Engineer: The target is a bacterial GIY-YIG domain-containing protein: MYYVYIIYSQKLKSKYIGYSDNIKRRVVEHQNGKSRYTKKTDDWQLVYYEGFINKSDARIEEIFLKSGKGQERIKYLLKNYFI

The starting design is a 94-residue minibinder: QNLLKNGRYRFPVVRKGETPEEQLRRLKEGLEKSGNPQSDLDVPLAASVAANINRKYPNLSKKEKVELLRKIWRKVFGKDFPDSREEIKKYFNQ

This is the structural model for those sequences.
């Protein structure tokens, strides 16, 4: 399984979009400051995920969610689900 | 129903106003609908429920929070969460 996921920091009021074939390990790494973009804080929480059988489909979705149109989709997908 | 043939199932882990038990029941339903293996997601999902427990019950001790998470997990999944109490305690360090 390949996962595209969103983690959120209440302290920073910001999100991070990631991709992994081991989402369990990857989320723990973010929380332990082992990743460049997320090392600023330790309160990262998984708030959204998508699971894929195919790696290329997950990579395409990761690229899309990081785009401007993808950011609008994230607002819609997480509308009423954040704080 | 197996939605994985179409490549994805979109799943919000956090939802405004949910109790920890409501959250975990909804997350279980999502695992069932998506066919995603529970073992891939059990730790990050439990950690998200632990964050909800911290918000709802800030005055519980860590030991009480660990037992609450284990109780909710067993109630929802019908079996114990696979990590030890010591490992689960780390979910509340945030």
């Amino acid at each position: 399984m390949y996962y595209v996921y969103i983690i959120y920091s209440q302290k920073l009021k910001s999100k991070y979009i990631g991709y992994s074939d081991n989402i369990k390990r990857r989320v723990v790494e973010h929380q332990n400051g082992k990743s460049r973009y997320t090392k600023k804080t330790d309160d990262w929480q998984l708030v959204y995920y998508e699971g894929f059988i195919n790696k290329s489909d997950a990579r395409i979705e990761e690229i899309f969610l990081k785009s401007g149109k993808g950011q609008e989709r994230i607002k819609y997908l997480l509308k009423n689900y954040f704080i | 129903q197996n939605l994985l043939k179409n490549g994805r199932y979109r799943f919000p882990v956090v939802r405004k106003g949910e109790t920890p038990e409501e959250q975990l029941r909804r997350l279980k339903e999502g695992l069932e609908k998506s066919g995603n293996p529970q073992s891939d997601l059990d730790v990050p999902l439990a950690a998200s429920v632990a964050a909800n427990i911290n918000r709802k019950y800030p005055n519980l001790s860590k030991k009480e929070k660990v037992e609450l998470l284990r109780k909710i997990w067993r109630k929802v999944f019908g079996k114990d969460f696979p990590d030890s109490r010591e490992e689960i305690k780390k979910y509340f360090n945030q």

Where do they meet?

Analyst: Every structure and outcome here is a computed prediction, not a measurement. The binder's first strand and the following loop run along the target strand spanning L46 to F52, pairing backbone to backbone. The binder's second helix lies against the target's Y3 and the target helix bearing I23, K24 and V27.

Engineer: Does S39Q in the binder weaken or strengthen binding?

Analyst: Neither; predicted binding is steady. This second-helix residue hydrogen-bonds to the target's K24 through its backbone, which glutamine does as readily as serine. The start remains our working design.

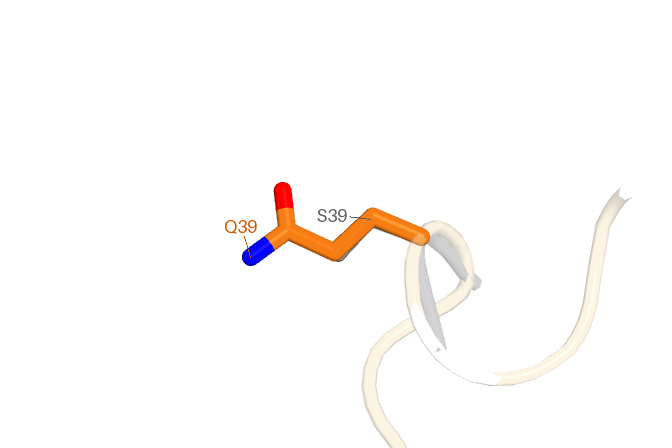
S39Q, with no target residue near enough to draw; close-ups show the old side chain gray, the new one orange and target residues blue. Each close-up shows one of several predicted models, with close polar atoms joined by dashes; only those that persist from model to model count as bonds in the text.

Engineer: What happens when the binder carries R15L?

Analyst: Predicted binding stays level. Arginine and leucine both only graze the target's N80 from this loop, so the charge seems to matter little. R15 stays.

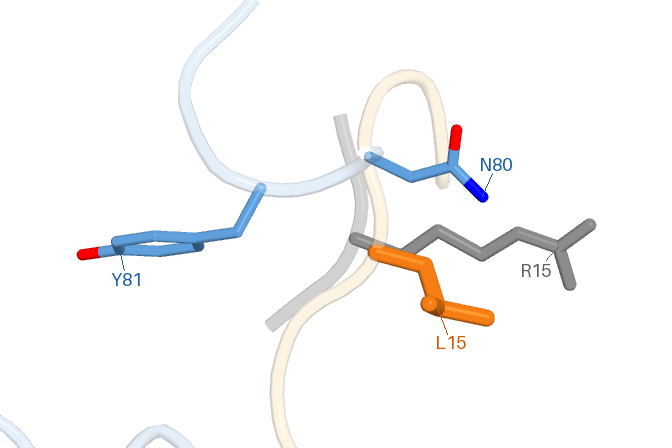
R15L beside the target's N80 and Y81.

Engineer: How would S48M change the interaction?

Analyst: It would be expected to weaken it. S48, in the binder's second helix, hydrogen-bonds to the target's Q45. Methionine may be too bulky there, but the mutant cannot be placed reliably on the target, so that is an inference. We keep serine.

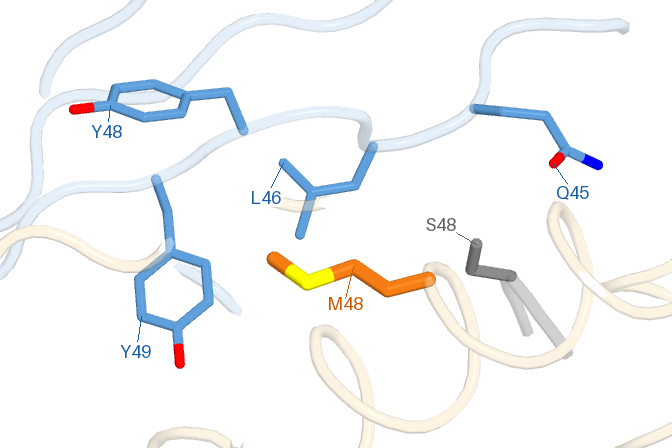
S48M with the target's Q45, L46, Y48 and Y49.

Engineer: Would the R8K mutant be a stronger or a weaker candidate?

Analyst: Neither; it seems equivalent in the predictions. In the binder's first strand, R8 rests on the target's F52 and forms a salt bridge with its E61, though close to its like-charged R73. Lysine holds no lasting contact, so lost attraction and relieved repulsion may cancel. R8 stays.

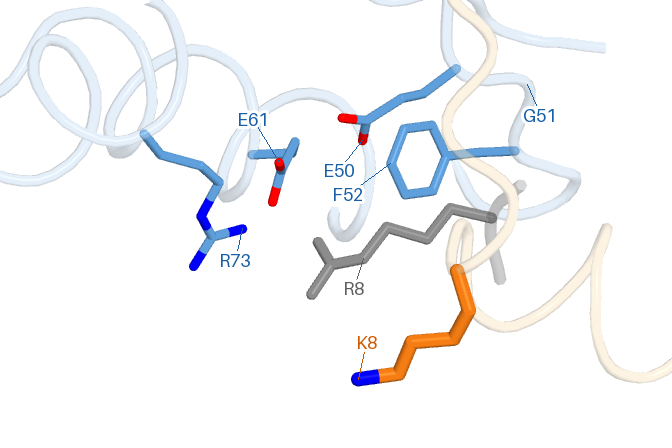
R8K with the target's E50, F52, E61 and R73.

Engineer: Does G7T reduce binding?

Analyst: No, computed binding holds. Either loop residue just brushes the target's G51, F52 and I53, so threonine's side chain finds little to do. We keep glycine.

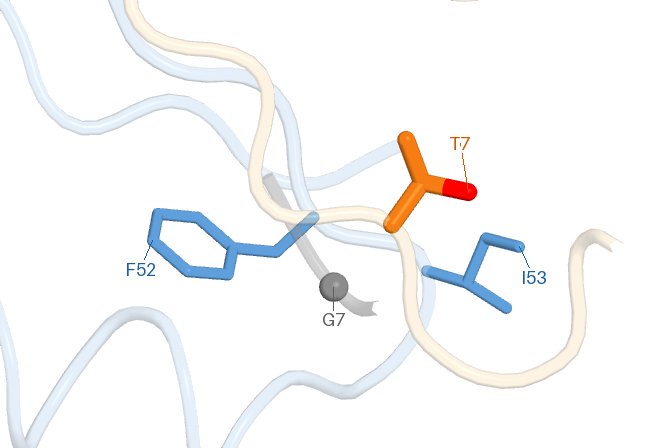
G7T near the target's F52 and I53.

Engineer: Does N36I weaken or strengthen binding?

Analyst: It strengthens predicted binding. Asparagine in this binder loop lies against the target's Y3, while isoleucine reaches both Y3 and M1. A branched hydrocarbon plausibly suits that aromatic ring and methionine better than a polar amide. Elsewhere, binder K16 gains contact with target N80, and binder L41 loses contact with target Y3. This mutant becomes the working design.

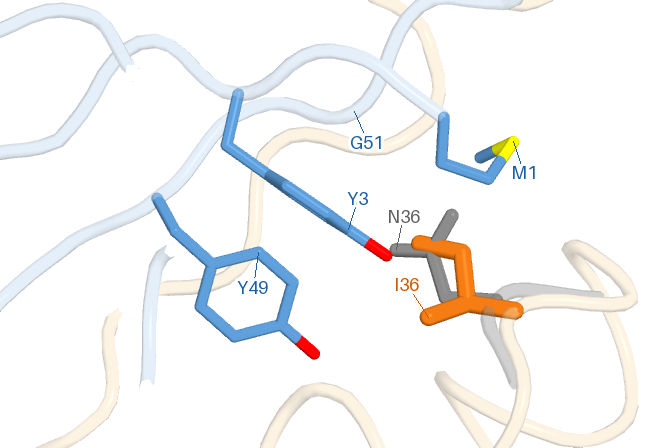
N36I with the target's M1, Y3, Y49 and G51.

Engineer: What happens when we add K5D?

Analyst: Binding is predicted to stay level. Neither residue at this loop position engages the target consistently. Binder K16 picks up a hydrogen bond to the backbone of target I83, without evident benefit, and K5 stays.

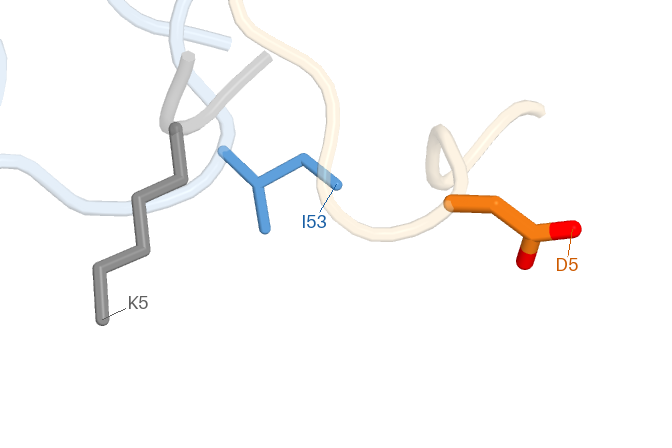
K5D near the target's I53, with the old binder laid onto the new pose.

Engineer: How would F11L/D40S change the interaction?

Analyst: It would weaken it, by prediction. In the binder's strand, leucine keeps phenylalanine's backbone hydrogen bond and packing with the target's Y49. In the second helix, D40 both hydrogen-bonds to and lies against the target's Y3, whereas the shorter serine only skims target Y3, I23 and K24. That loss is a plausible cause, despite a salt bridge gained between binder R10 and target E50, but the two mutations aren't separated. Neither is kept.

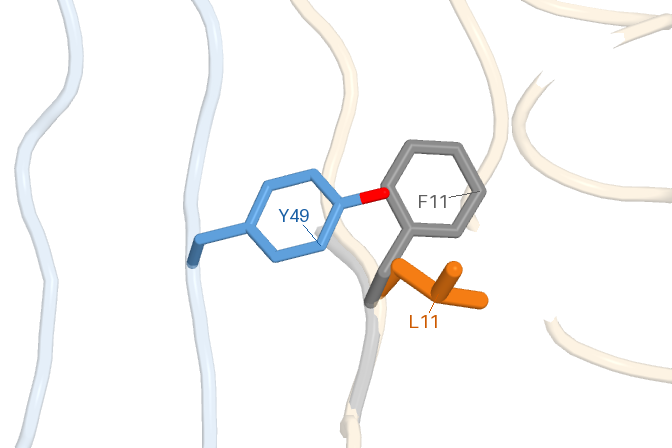
F11L against the target's Y49.

Engineer: Would K16H make a stronger or a weaker candidate?

Analyst: Neither; its modelled binding seems equivalent. This loop residue keeps its backbone hydrogen bond with the target's N80, while its packing shifts from N80 to the target's I83. It looks like an even trade, and K16 stays.

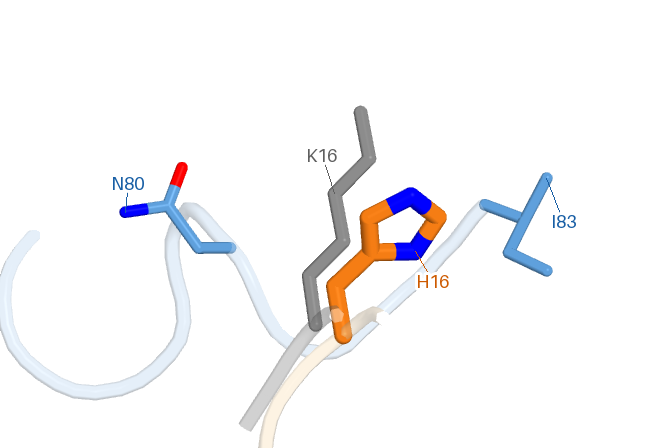
K16H with the target's N80 and I83.

Engineer: Does L41P reduce binding?

Analyst: Yes, predicted binding falls sharply. L41, in the binder's second helix, nestles against the target's I23 and Y49, and the mutant has no dependable bound arrangement. Proline lacks leucine's reach and the backbone NH a helix uses, so it may spoil both packing and shape. Leucine stays.

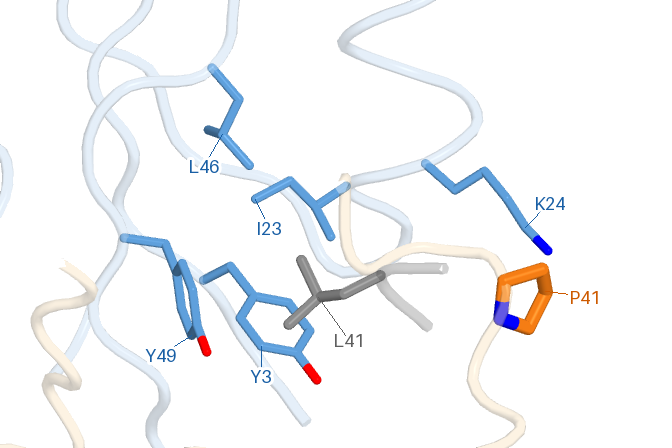
L41P laid onto the earlier pose, with the target's Y3, I23, K24, L46 and Y49.

Engineer: Does V13K weaken or strengthen binding?

Analyst: It greatly weakens computed binding. From the loop after the binder's strand, V13 touches the target's L46, V47, Y48 and Y49 and pairs with the backbone of V47. With lysine, no convincing complex emerges. A long, charged side chain probably fits this largely hydrophobic patch poorly, so we keep valine.

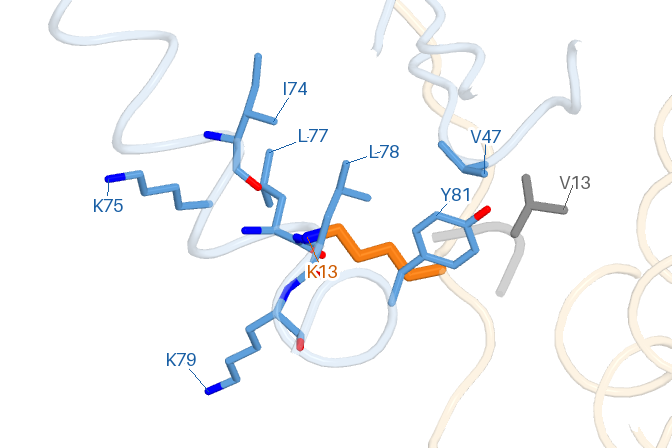
V13K laid onto the earlier pose, with target residues including V47, L77, L78 and Y81.

Engineer: What happens with R10E?

Analyst: Predicted binding stays about level. R10, in the binder's strand, lies against the target's E50 and near its positive R73. Glutamate forms a salt bridge with R73 and touches target Y48, but now sits beside the negative E50. One charge conflict apparently replaces another, and the mutation isn't adopted.

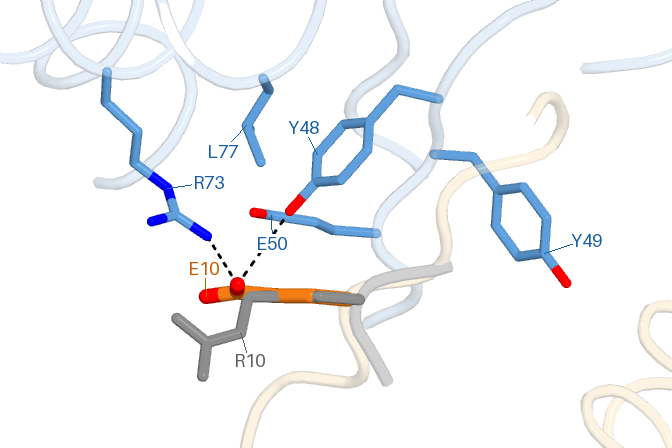
R10E with the target's Y48, E50 and R73.

Engineer: How would A47Q change the interaction?

Analyst: It would be expected to strengthen it. Alanine in the binder's second helix makes no persistent contact, while glutamine hydrogen-bonds to the target's Q31. The longer polar side chain seems to gain more than is lost, since the bond from binder S48 to target Q45 disappears. A47Q joins N36I in the working design.

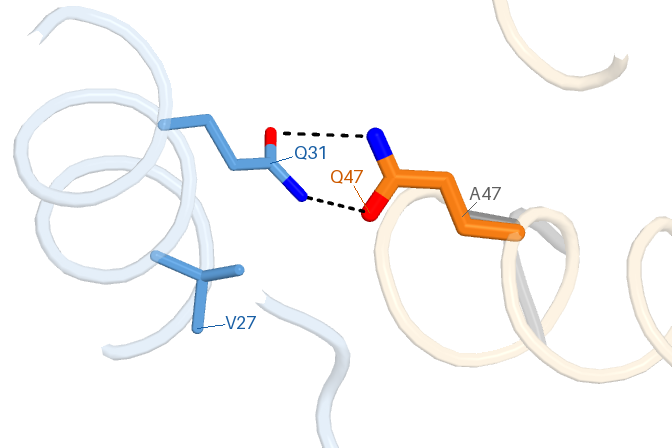
A47Q with the target's V27 and Q31.

Engineer: On that background, would L41P be a stronger or a weaker candidate?

Analyst: Far weaker, the predictions suggest. Leucine still sits against the target's I23 and Y49, and the proline mutant again cannot be positioned with confidence. The new hydrogen bond farther along the helix apparently cannot compensate. L41 stays.

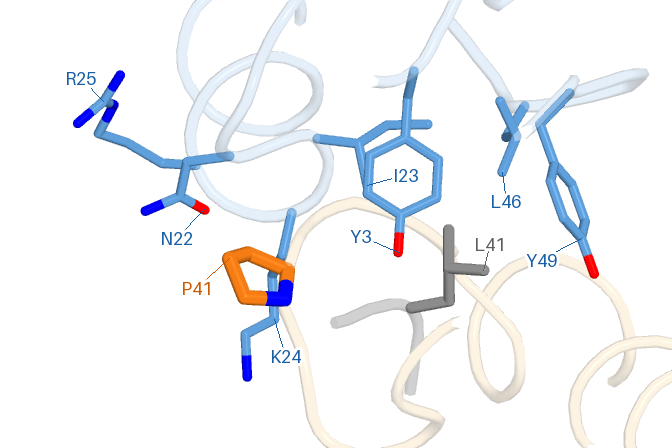
L41P laid onto the earlier pose, with target residues including Y3, I23, K24 and Y49.

Engineer: Does R10Y/F11E reduce binding?

Analyst: No, it increases predicted binding by a wide margin. In the binder's strand, Y10 keeps arginine's contacts with the target's Y48 and E50 without putting a positive charge near its R73. Binder E11 retains the backbone bond and packing with target Y49. Nearby, binder G7 gains a backbone hydrogen bond with target I53, binder P12 meets target Y81, and binder V14 shifts from Y81 to target V47. A neutral ring between opposite charges may help the strand settle, but neither mutation can be credited alone. Both enter the working design.

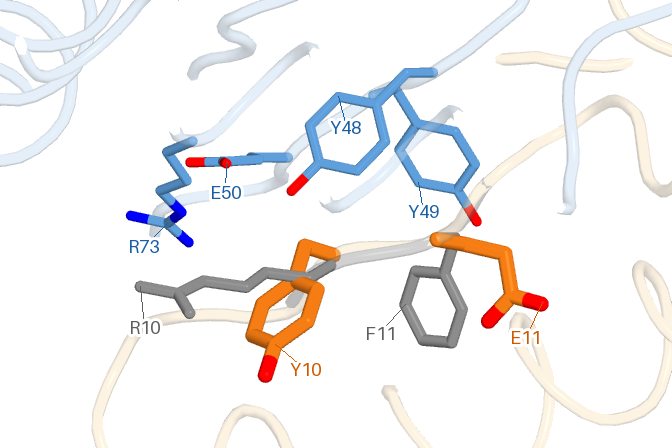
R10Y/F11E with the target's Y48, Y49, E50 and R73.

Engineer: Does V14A/Q47V weaken or strengthen binding?

Analyst: It weakens modelled binding severely. The binder's loop residue V14 rests on the target's V47, and its helical Q47 bonds to the target's Q31. Alanine offers less hydrophobic surface, and valine's side chain cannot hydrogen-bond. Either could matter, but the mutant gives no trustworthy complex to inspect. Neither is kept.

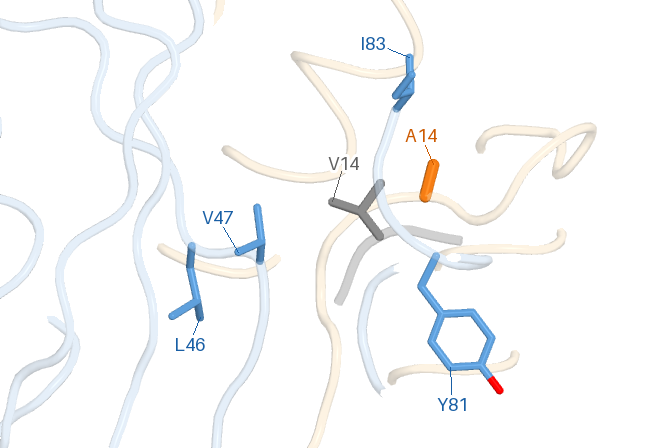
V14A laid onto the earlier pose, with the target's L46, V47, Y81 and I83.

Engineer: Which design comes out best overall?

Analyst: R10Y/F11E/N36I/A47Q, which has a confidently modelled interface and is predicted to bind far better than the start: QNLLKNGRYYEPVVRKGETPEEQLRRLKEGLEKSGIPQSDLDVPLAQSVAANINRKYPNLSKKEKVELLRKIWRKVFGKDFPDSREEIKKYFNQ

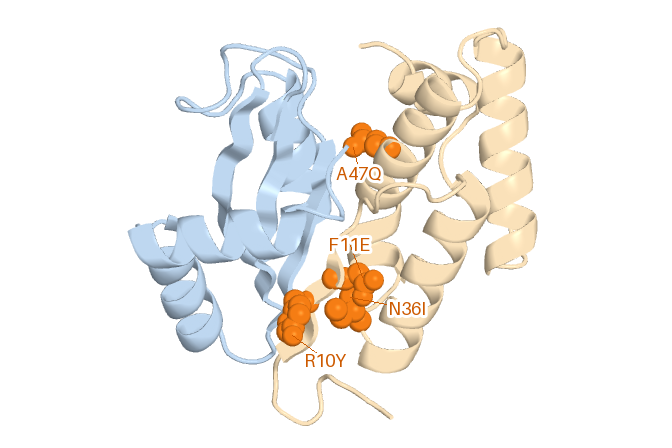
The final complex, with the target pale blue, the binder pale orange and side chains that differ from the start as orange spheres.

Engineer: So what does this target want from a binder?

Analyst: The predictions favor backbone pairing along the target's V47 to I53, supported by hydrophobic side chains: binder V13 on the target strand, L41 against target I23 and Y49, and isoleucine at binder 36 against target M1 and Y3. They also favor glutamine at binder 47, reaching target Q31. Tyrosine at binder 10 and glutamate at 11 are favored as a pair, and the case for keeping binder V14 and D40 likewise rests on double mutants. Binder positions 5, 7, 8, 15, 16 and 39 tolerate the substitutions tried.

In the binder, the predictions argue against proline at 41, lysine at 13 and methionine at 48, and they show no gain from simply reversing the charge at 10, between the target's E50 and R73.